The target is a peptidylprolyl isomerase from Hypocreales, possibly one domain of a larger protein: MGVTKTTHTAGNGAQPSNGDTVTIEYTGYLKDPSKPNNKGDKFDSSVGRGDFVVKIGVGQVIKGWDEGVTKMKVGEKATLDISSDYGYGAKGFPGHIPPNSDLIFDVELKNVKK

The starting binder is a nanobody of 117 residues: QVQLQESGGGLVQAGGSLRLSCAASGSMMQQHVHGWYRQAPGKQRELVAVIHEHEHRVADSVKGRFTISRDNAKNTVYLQMDSLRPEDTAVYYCNAKMAGQYIDWYWGQGTQVTVSS

The two are predicted to dock like this:
């Protein structure tokens, strides 16, 4: 499985279906097993910018988010451990994410709109 | 859909300056991560500079000479190129990606910069 979710705070609200709009707070790190919690360099965060709103489960975001976030419930805080093929793959994201990077995201699912 | 248009390229003598502009259009403009890339004849496209929110980086080959900046009110990203050298001659492309983990990339068509000795 290309994404592993570890729940830190259970949610008790709605679970997104494919095509739903989700509101997420997140911080993303390059995975580095030599660092605490496998969190290497931070490459992106919604903290300080406002929550991220996107249609989930429809291929607009990396596959690890489509599969990981649709397994969360509103109110849940979790860590998503995403293999590179469920992230940005061999191409990476030049200037931000090297090729073949595994990723760690701390995420909170704040809302689902059907 | 995002569309990007570069402008500001041209012919300049070594030691001169140019400012490139990347104007963005579409409903998602204010959240993009933007980069400038260049491709000289016979070479691969290479990263020149990237800007995300308040963070920016430039390639080592242009450090101290090029500066990237963003004007959110105008939906425009700039590349200020100072102390230009003939090896900076290339087609310069901007690109953009929406903030978050979107998979789509948007590229401009490029603008030619030619630095004569």
């Amino acid at each position: 499985m290309g994404v592993t979710k570890t729940t830190h705070t259970a949610g008790n609200g709605a679970q997104p279906s494919n095509g739903d709009t989700v509101t997420i707070e997140y911080t993303g790190y390059l995975k580095d097993p030599s660092k605490p919690n496998n969190k290497g360099d931070k490459f992106d965060s919604s903290v300080g910018r406002g929550d991220f709103v996107v249609k989930i489960g429809v291929g607009q975001v990396i596959k690890g988010w489509d599969e990981g976030v649709t397994k969360m419930k509103v109110g849940e805080k979790a860590t998503l451990d995403i293999s590179s093929d469920y992230g940005y793959g061999a191409k990476g994201f030049p200037g931000h994410i090297p090729p073949n990077s595994d990723l760690i995201f701390d995420v909170e699912l704040k809302n689902v709109k059907k | 859909q995002v569309q990007l248009q570069e402008s500001g390229g041209g012919l300049v003598q070594a030691g001169g300056s140019l400012r490139l502009s990347c104007a963005a259009s579409g409903s998602m403009m204010q959240q993009h991560v933007h980069g400038w890339y260049r491709q000289a004849p016979g070479k691969q496209r290479e990263l020149v500079a990237v800007i995300h929110e308040h963070e920016h980086r430039v390639a080592d080959s242009v450090k101290g000479r090029f500066t990237i900046s963003r004007d959110n009110a105008k939906n425009t990203v700039y590349l200020q190129m100072d102390s230009l050298r003939p090896e900076d001659t290339a087609v310069y492309y901007c690109n953009a990606k929406m903030a978050g983990q979107y998979i789509d990339w948007y590229w401009g068509q490029g603008t030619q910069v030619t630095v004569s000795s």

The site on the target includes the aromatic residues Tyr26, Phe43, Phe52, Trp65, Tyr88 and Phe105, the charged Asp44 and Arg49, and loops spanning Gly59 to Ile62 and Phe93 to Ile97. Residues are numbered sequentially along each chain, without an antibody numbering scheme. All structures and outcomes here are computed, so real binding may differ. Every edit is to the binder, and each variant is compared with the working design, the best so far.

Problem: What do Glu53Gln in CDR2 and Ala99Arg and Tyr102Leu in CDR3 do to the starting design?

Solution: They are predicted to impair binding, and are dropped. Glu53 forms a salt bridge with target Arg49, Ala99 grazes that same arginine, and Tyr102 rests on target Phe52, Val54 and Gln60. The variant has no reliable docking arrangement. Removing a negative charge and adding a positive one near Arg49 may be responsible.

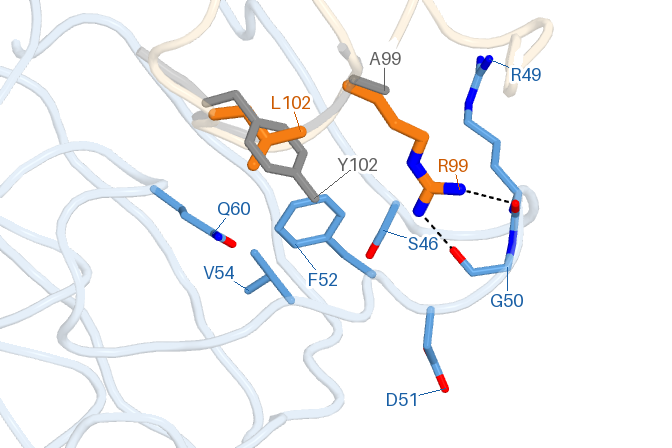
Tyr102Leu and Ala99Arg near target Arg49, Phe52, Val54 and Gln60, with old side chains gray, new ones orange and target residues blue. Here and below, any dashes link polar atoms that lie close in one sampled model; only those that persist from model to model count as bonds in the text.

Problem: How does the binder fare with Glu55Ser and Arg57Tyr in CDR2 and Gly100Ile in CDR3?

Solution: The modelled interface improves greatly, and this becomes the working design. Ser55 touches target His96, where glutamate made no lasting contact. Tyr57 trades arginine's hydrogen bond to the target Gly95 backbone for packing on Pro94 and Gly95. Gly100 offered only a backbone hydrogen bond to target Tyr26, whereas Ile100 makes one to Tyr88 and nestles against Tyr88, Phe93 and His96. Covering these rings plausibly helps, though no edit can be credited alone.

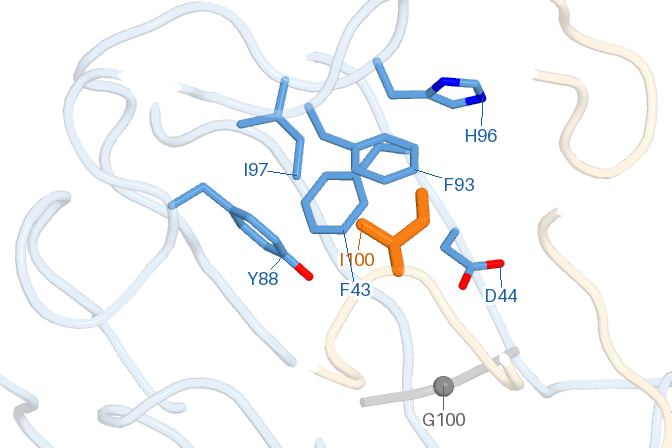
Gly100Ile among target Tyr88, Phe93 and His96, with the old binder laid onto the new pose.

Problem: What follows from His32Trp in CDR1 with Gln101Leu and Ile103Asp in CDR3?

Solution: The variant ranks far lower. Trp32 loses histidine's hydrogen bond and packing with target Arg49. Leu101 still reaches target Phe52 and Trp65, but lacks glutamine's bond to Tyr26 and the backbone pairing with Ile62. Asp103 keeps its backbone bond to target Gln60 while giving up isoleucine's packing on Val61 and Ile62, a greasy surface that probably suits a carboxylate poorly.

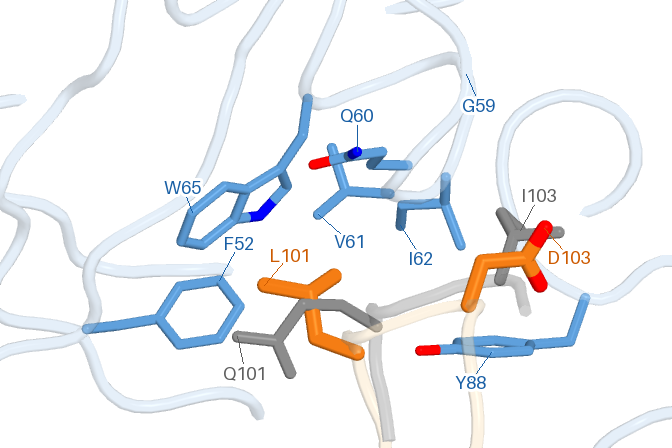
Gln101Leu and Ile103Asp beside target Gln60, Val61, Ile62 and Trp65.

Problem: What happens with Ser55Gly alone, in CDR2?

Solution: Predicted binding is essentially unchanged, and Ser55 stays. Glycine only brushes target His96, which serine packs against. Elsewhere, binder His54 gains contact with target Asp44, and binder His32 loses its hydrogen bond to target Arg49. Neither that bond nor the serine side chain appears essential here.

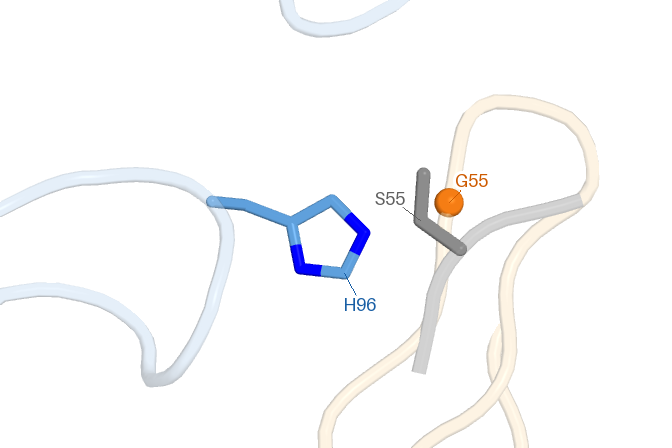
Ser55Gly next to target His96.

Problem: How do His52Leu and Tyr57Val in CDR2 combine with Ile103Glu in CDR3?

Solution: The modelled interface deteriorates sharply. The binder shifts, and Leu52 meets target Phe43 in place of histidine's partners, Asp44 and His96. Val57 no longer reaches target Pro94 and Gly95, and Glu103 loses both backbone pairing and packing along the target's Gln60 loop. The salt bridge to target Arg49 also goes. Weakening two separate anchors may let the binder slide.

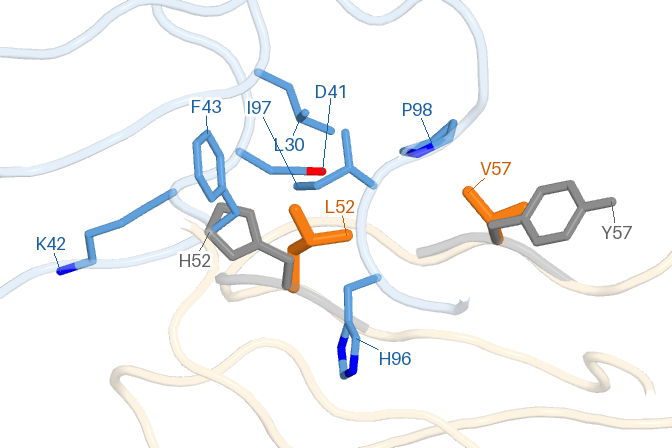
His52Leu and Tyr57Val near target Phe43 and His96, with the old binder laid onto the new pose.

Problem: What comes of Tyr57Ser in CDR2 with Lys97Ile and Met98Trp in CDR3?

Solution: They are predicted to impair binding severely. Ser57 leaves target Pro94 and Gly95, and Ile97 loses lysine's contact with target Phe93, as do binder Val33 and Val50. Trp98 extends methionine's contact with target Phe52 to Ser46 and Arg49 through Asp51. That broader footprint apparently cannot make up for releasing the Phe93 loop.

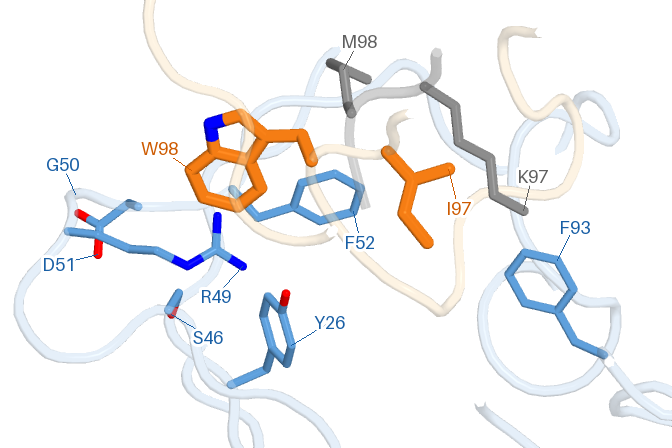
Met98Trp and Lys97Ile with target Arg49, Phe52 and Phe93.

Problem: Where do Ser55Tyr in CDR2 and Ala99Tyr and Tyr102His in CDR3 leave the design?

Solution: It ranks much lower. Tyr55 touches target His96 just as serine does. Tyr99 keeps alanine's contact with target Phe52, adds Tyr26 and Arg49, and hydrogen-bonds to the backbone of Gly50 and Asp51. However, His102 moves from target Val54 and Gln60 to Phe52, and binder Met98 loses its hold on that ring. The bulk at 99 may disturb its neighbours.

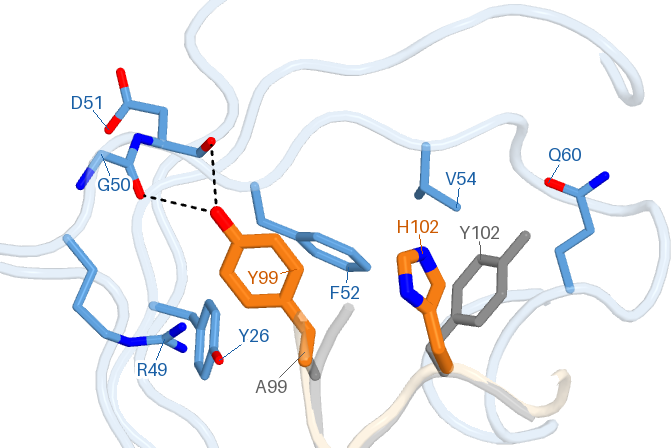
Ala99Tyr and Tyr102His around target Tyr26, Arg49, Phe52 and Val54.

Problem: What is the effect of Lys97Ala, Gln101His and Tyr102Pro, all in CDR3?

Solution: The modelled interface deteriorates markedly. Ala97 falls short of target Phe93. His101 touches target Val61 and Ile62, but loses glutamine's hydrogen bonds and its packing on Tyr26, Phe52 and Trp65. Pro102 leaves target Val54 and Gln60 and scarcely meets Tyr88. Proline restricts the backbone, so it may bend this stretch away from its partners.

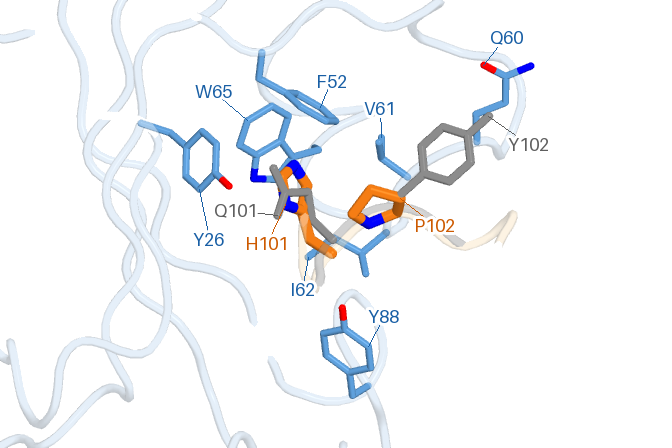
Gln101His and Tyr102Pro near target Phe52, Gln60, Ile62 and Trp65.

Problem: How does the binder respond to Glu53Pro in CDR2 with Ile100Gln and Tyr102Glu in CDR3?

Solution: This variant ranks lower. Pro53 gives up the salt bridge to target Arg49, and Glu102 exchanges target Val54 and Gln60 for Phe52. Gln100 keeps isoleucine's partners and adds target Phe43 and Asp44. Placing a polar amide among aromatic rings could carry a cost, but so could either of the other edits.

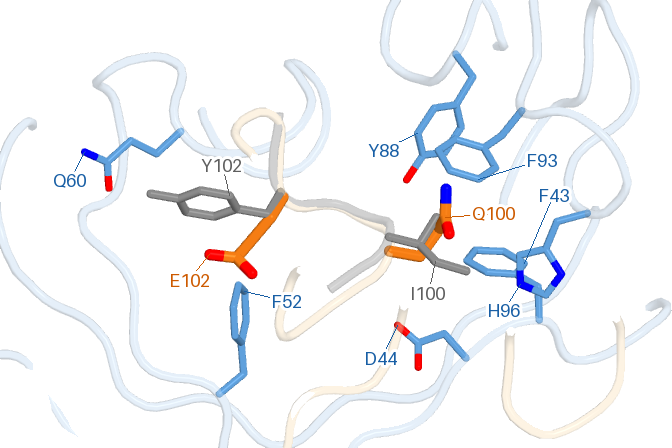
Ile100Gln and Tyr102Glu with target Phe43, Phe52, Tyr88 and Phe93.

Problem: What does Ile103Trp in CDR3 do by itself?

Solution: The ranking hardly moves, so Ile103 is kept. Tryptophan preserves the backbone bond to target Gln60 and the packing on Gln60, Val61 and Ile62. It adds contact with target Tyr88 and a hydrogen bond to the Val61 backbone, while binder Gln101 loses its bond to Tyr88. There seems to be room for a larger hydrophobic group, without a net reward.

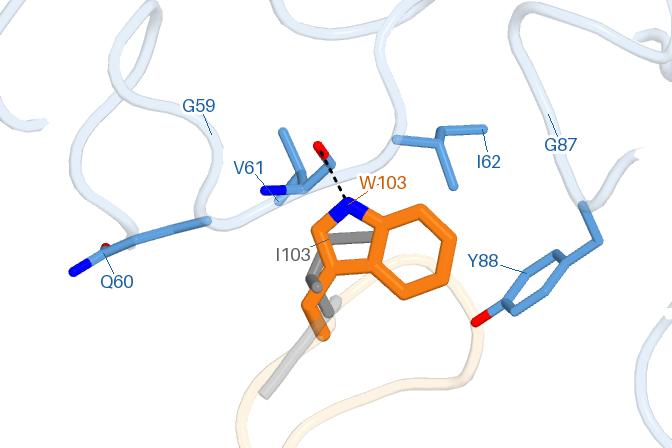
Ile103Trp against target Gln60, Val61, Ile62 and Tyr88.

Problem: What results from Ser55Asn in CDR2 with Lys97Ile and Ile100Tyr in CDR3?

Solution: These edits are predicted to impair binding greatly. Asn55 loses target His96, and Ile97 loses target Phe93. Tyr100 hydrogen-bonds to target His96 and reaches Phe43 and Asp44, but abandons isoleucine's packing on Tyr88 and Phe93. Binder Val50 also leaves that phenylalanine, so uncovering it is a plausible cause.

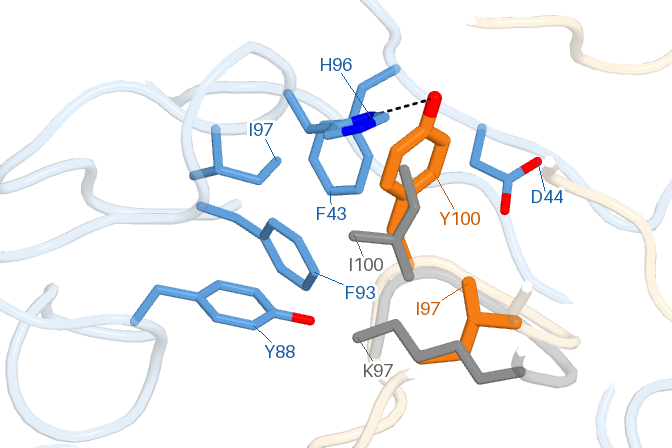
Ile100Tyr and Lys97Ile near target Tyr88, Phe93 and His96.

Problem: What about Trp105Tyr, toward the end of CDR3?

Solution: The modelled interface holds about level, and Trp105 remains. Tryptophan lies against target Phe93, while the smaller tyrosine just skims it. With other binder residues still covering that ring, this contact appears secondary.

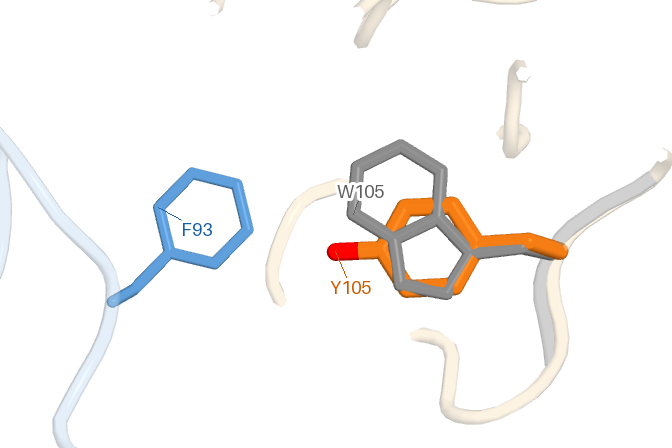
Trp105Tyr beside target Phe93.

Problem: What happens when His32Ile in CDR1, Glu53Gln in CDR2 and Met98Asp in CDR3 come together?

Solution: The design ranks far lower, with no dependable bound position. The edits remove two partners of target Arg49, His32 and Glu53, and put a charge where methionine lies against target Phe52. Both changes look chemically unfavorable, but without a trustworthy structure the cause stays uncertain.

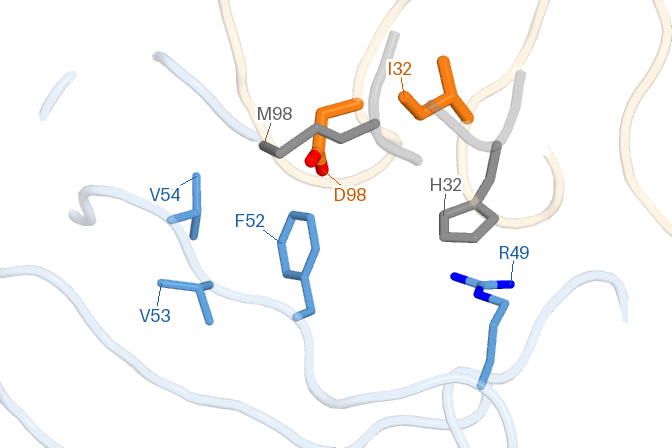
Met98Asp and His32Ile near target Arg49 and Phe52, with the variant laid onto the earlier design's pose.

Problem: How do His32Asn in CDR1 and Lys97Arg and Ile103Leu in CDR3 fare?

Solution: The modelled interface deteriorates substantially. Arg97 still touches target Phe93, and Leu103 keeps all of isoleucine's partners. The evident loss is at Asn32, which neither bonds to nor packs on target Arg49. The histidine ring may matter, but the contacts do not fully explain so large a drop.

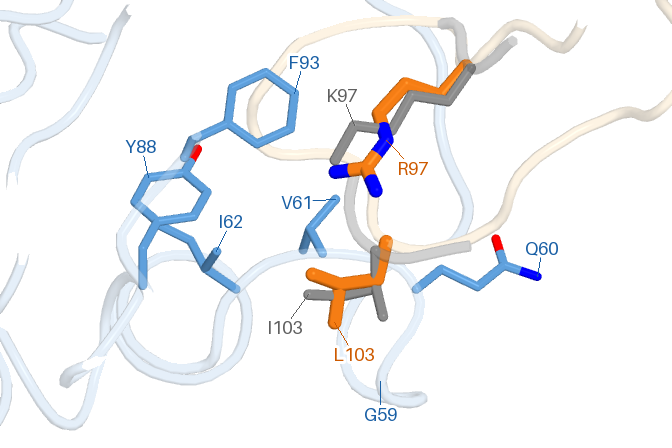
Ile103Leu and Lys97Arg with target Val61, Ile62 and Phe93.

Problem: What does the single CDR3 edit Ala99Ile do?

Solution: It is predicted to impair binding drastically. Alanine sits against target Phe52, whereas the isoleucine variant finds no convincing way to dock. A bulky, branched side chain probably fits poorly here, in keeping with the lower ranks of the variants carrying arginine or tyrosine at 99.

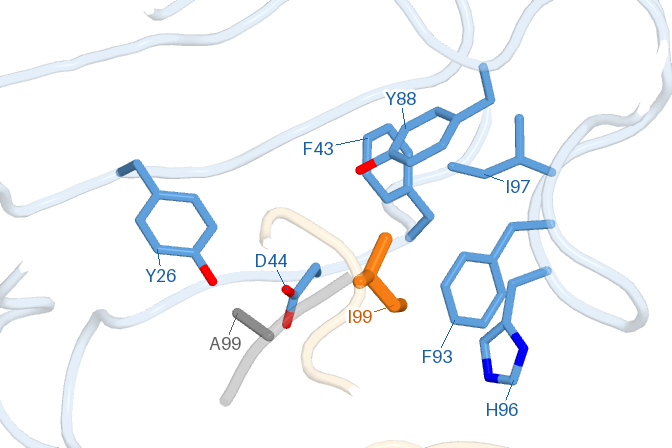
Ala99Ile with target Tyr26, Phe43, Asp44 and Tyr88.

Problem: What does the single CDR3 edit Gln101Val do?

Solution: It is predicted to improve binding, and joins the working design. Valine gives up glutamine's hydrogen bond to target Tyr26 and its packing on Tyr26 and Ile62, but keeps Phe52 and Trp65 and adds Phe105. The backbone bonds to target Ile62 and Tyr88 survive. A compact nonpolar group seems to suit this aromatic pocket, provided the backbone stays paired with Ile62, which it does not in the leucine and histidine variants.

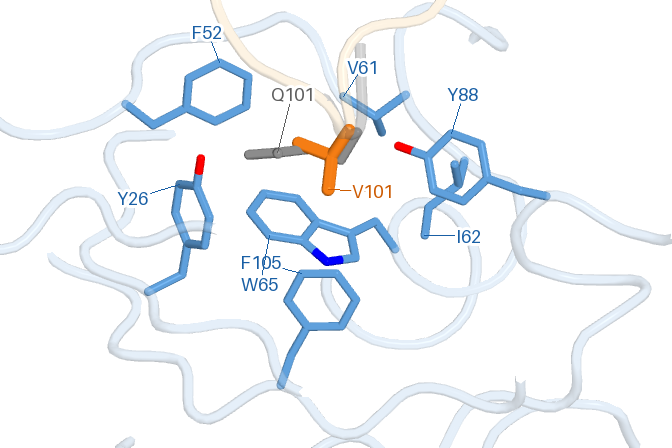
Gln101Val among target Phe52, Ile62, Trp65 and Phe105.

Problem: What is the result of His52Leu and His56Pro in CDR2 with Ala99Ser in CDR3?

Solution: The variant ranks higher, and all three edits are carried forward. Leu52 loses histidine's hydrogen bond to target Asp44 but still packs on Asp44 and His96, so the earlier shift with leucine may reflect its companion edits. Position 56 has no persistent target contact either way, though proline may stiffen the loop, and neighbouring Ser55 now hydrogen-bonds to target His96. Ser99 stays on target Phe52 and bonds to Tyr26, adding a polar partner with little bulk. The share due to each edit is unknown.

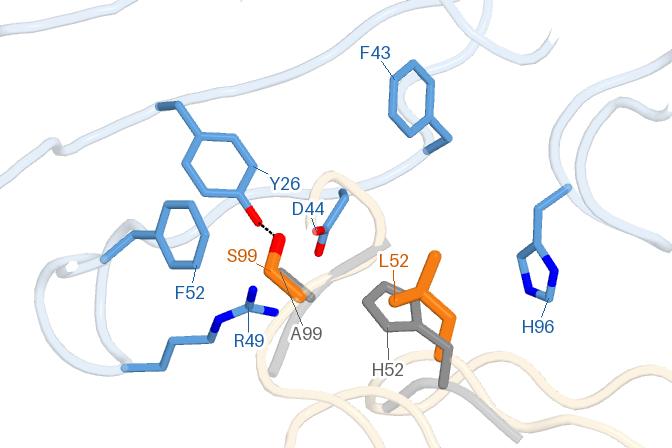
His52Leu and Ala99Ser near target Tyr26, Asp44, Phe52 and His96.

The best design overall carries His52Leu, Glu55Ser, His56Pro, Arg57Tyr, Ala99Ser, Ile100 in place of glycine, and Gln101Val. It ranks far above the start, and its interface is predicted with confidence: QVQLQESGGGLVQAGGSLRLSCAASGSMMQQHVHGWYRQAPGKQRELVAVILEHSPYVADSVKGRFTISRDNAKNTVYLQMDSLRPEDTAVYYCNAKMSIVYIDWYWGQGTQVTVSS

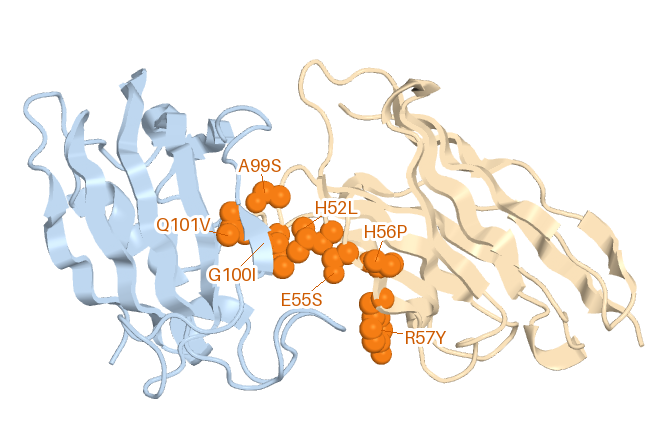
The whole final complex, with the target pale blue, the binder pale orange and side chains that differ from the start as orange spheres.

Against this target, the predictions favor a CDR3 that combines nonpolar packing with backbone hydrogen bonds. Binder position 101 does best with a compact valine against target Phe52, Trp65 and Phe105, and Ile100 lies against target Phe43, Tyr88 and Phe93. Position 103 accepts isoleucine or tryptophan, with the backbones of 101 and 103 pairing with target Ile62 and Gln60. Position 99 favors a small residue, alanine or serine, flanked by Met98 and Tyr102 on target Phe52.

Around this core, the favored designs keep Glu53 and His32 on target Arg49, Tyr57 over target Pro94 and Gly95, and a small residue at 55 beside target His96. The predictions argue most directly against isoleucine, and probably other bulky residues, at 99. More tentatively, since these edits come in groups, they disfavor acidic residues at 98, 102 and 103, proline at 102, replacing Lys97, and losing the salt bridge or the cover on target Phe93.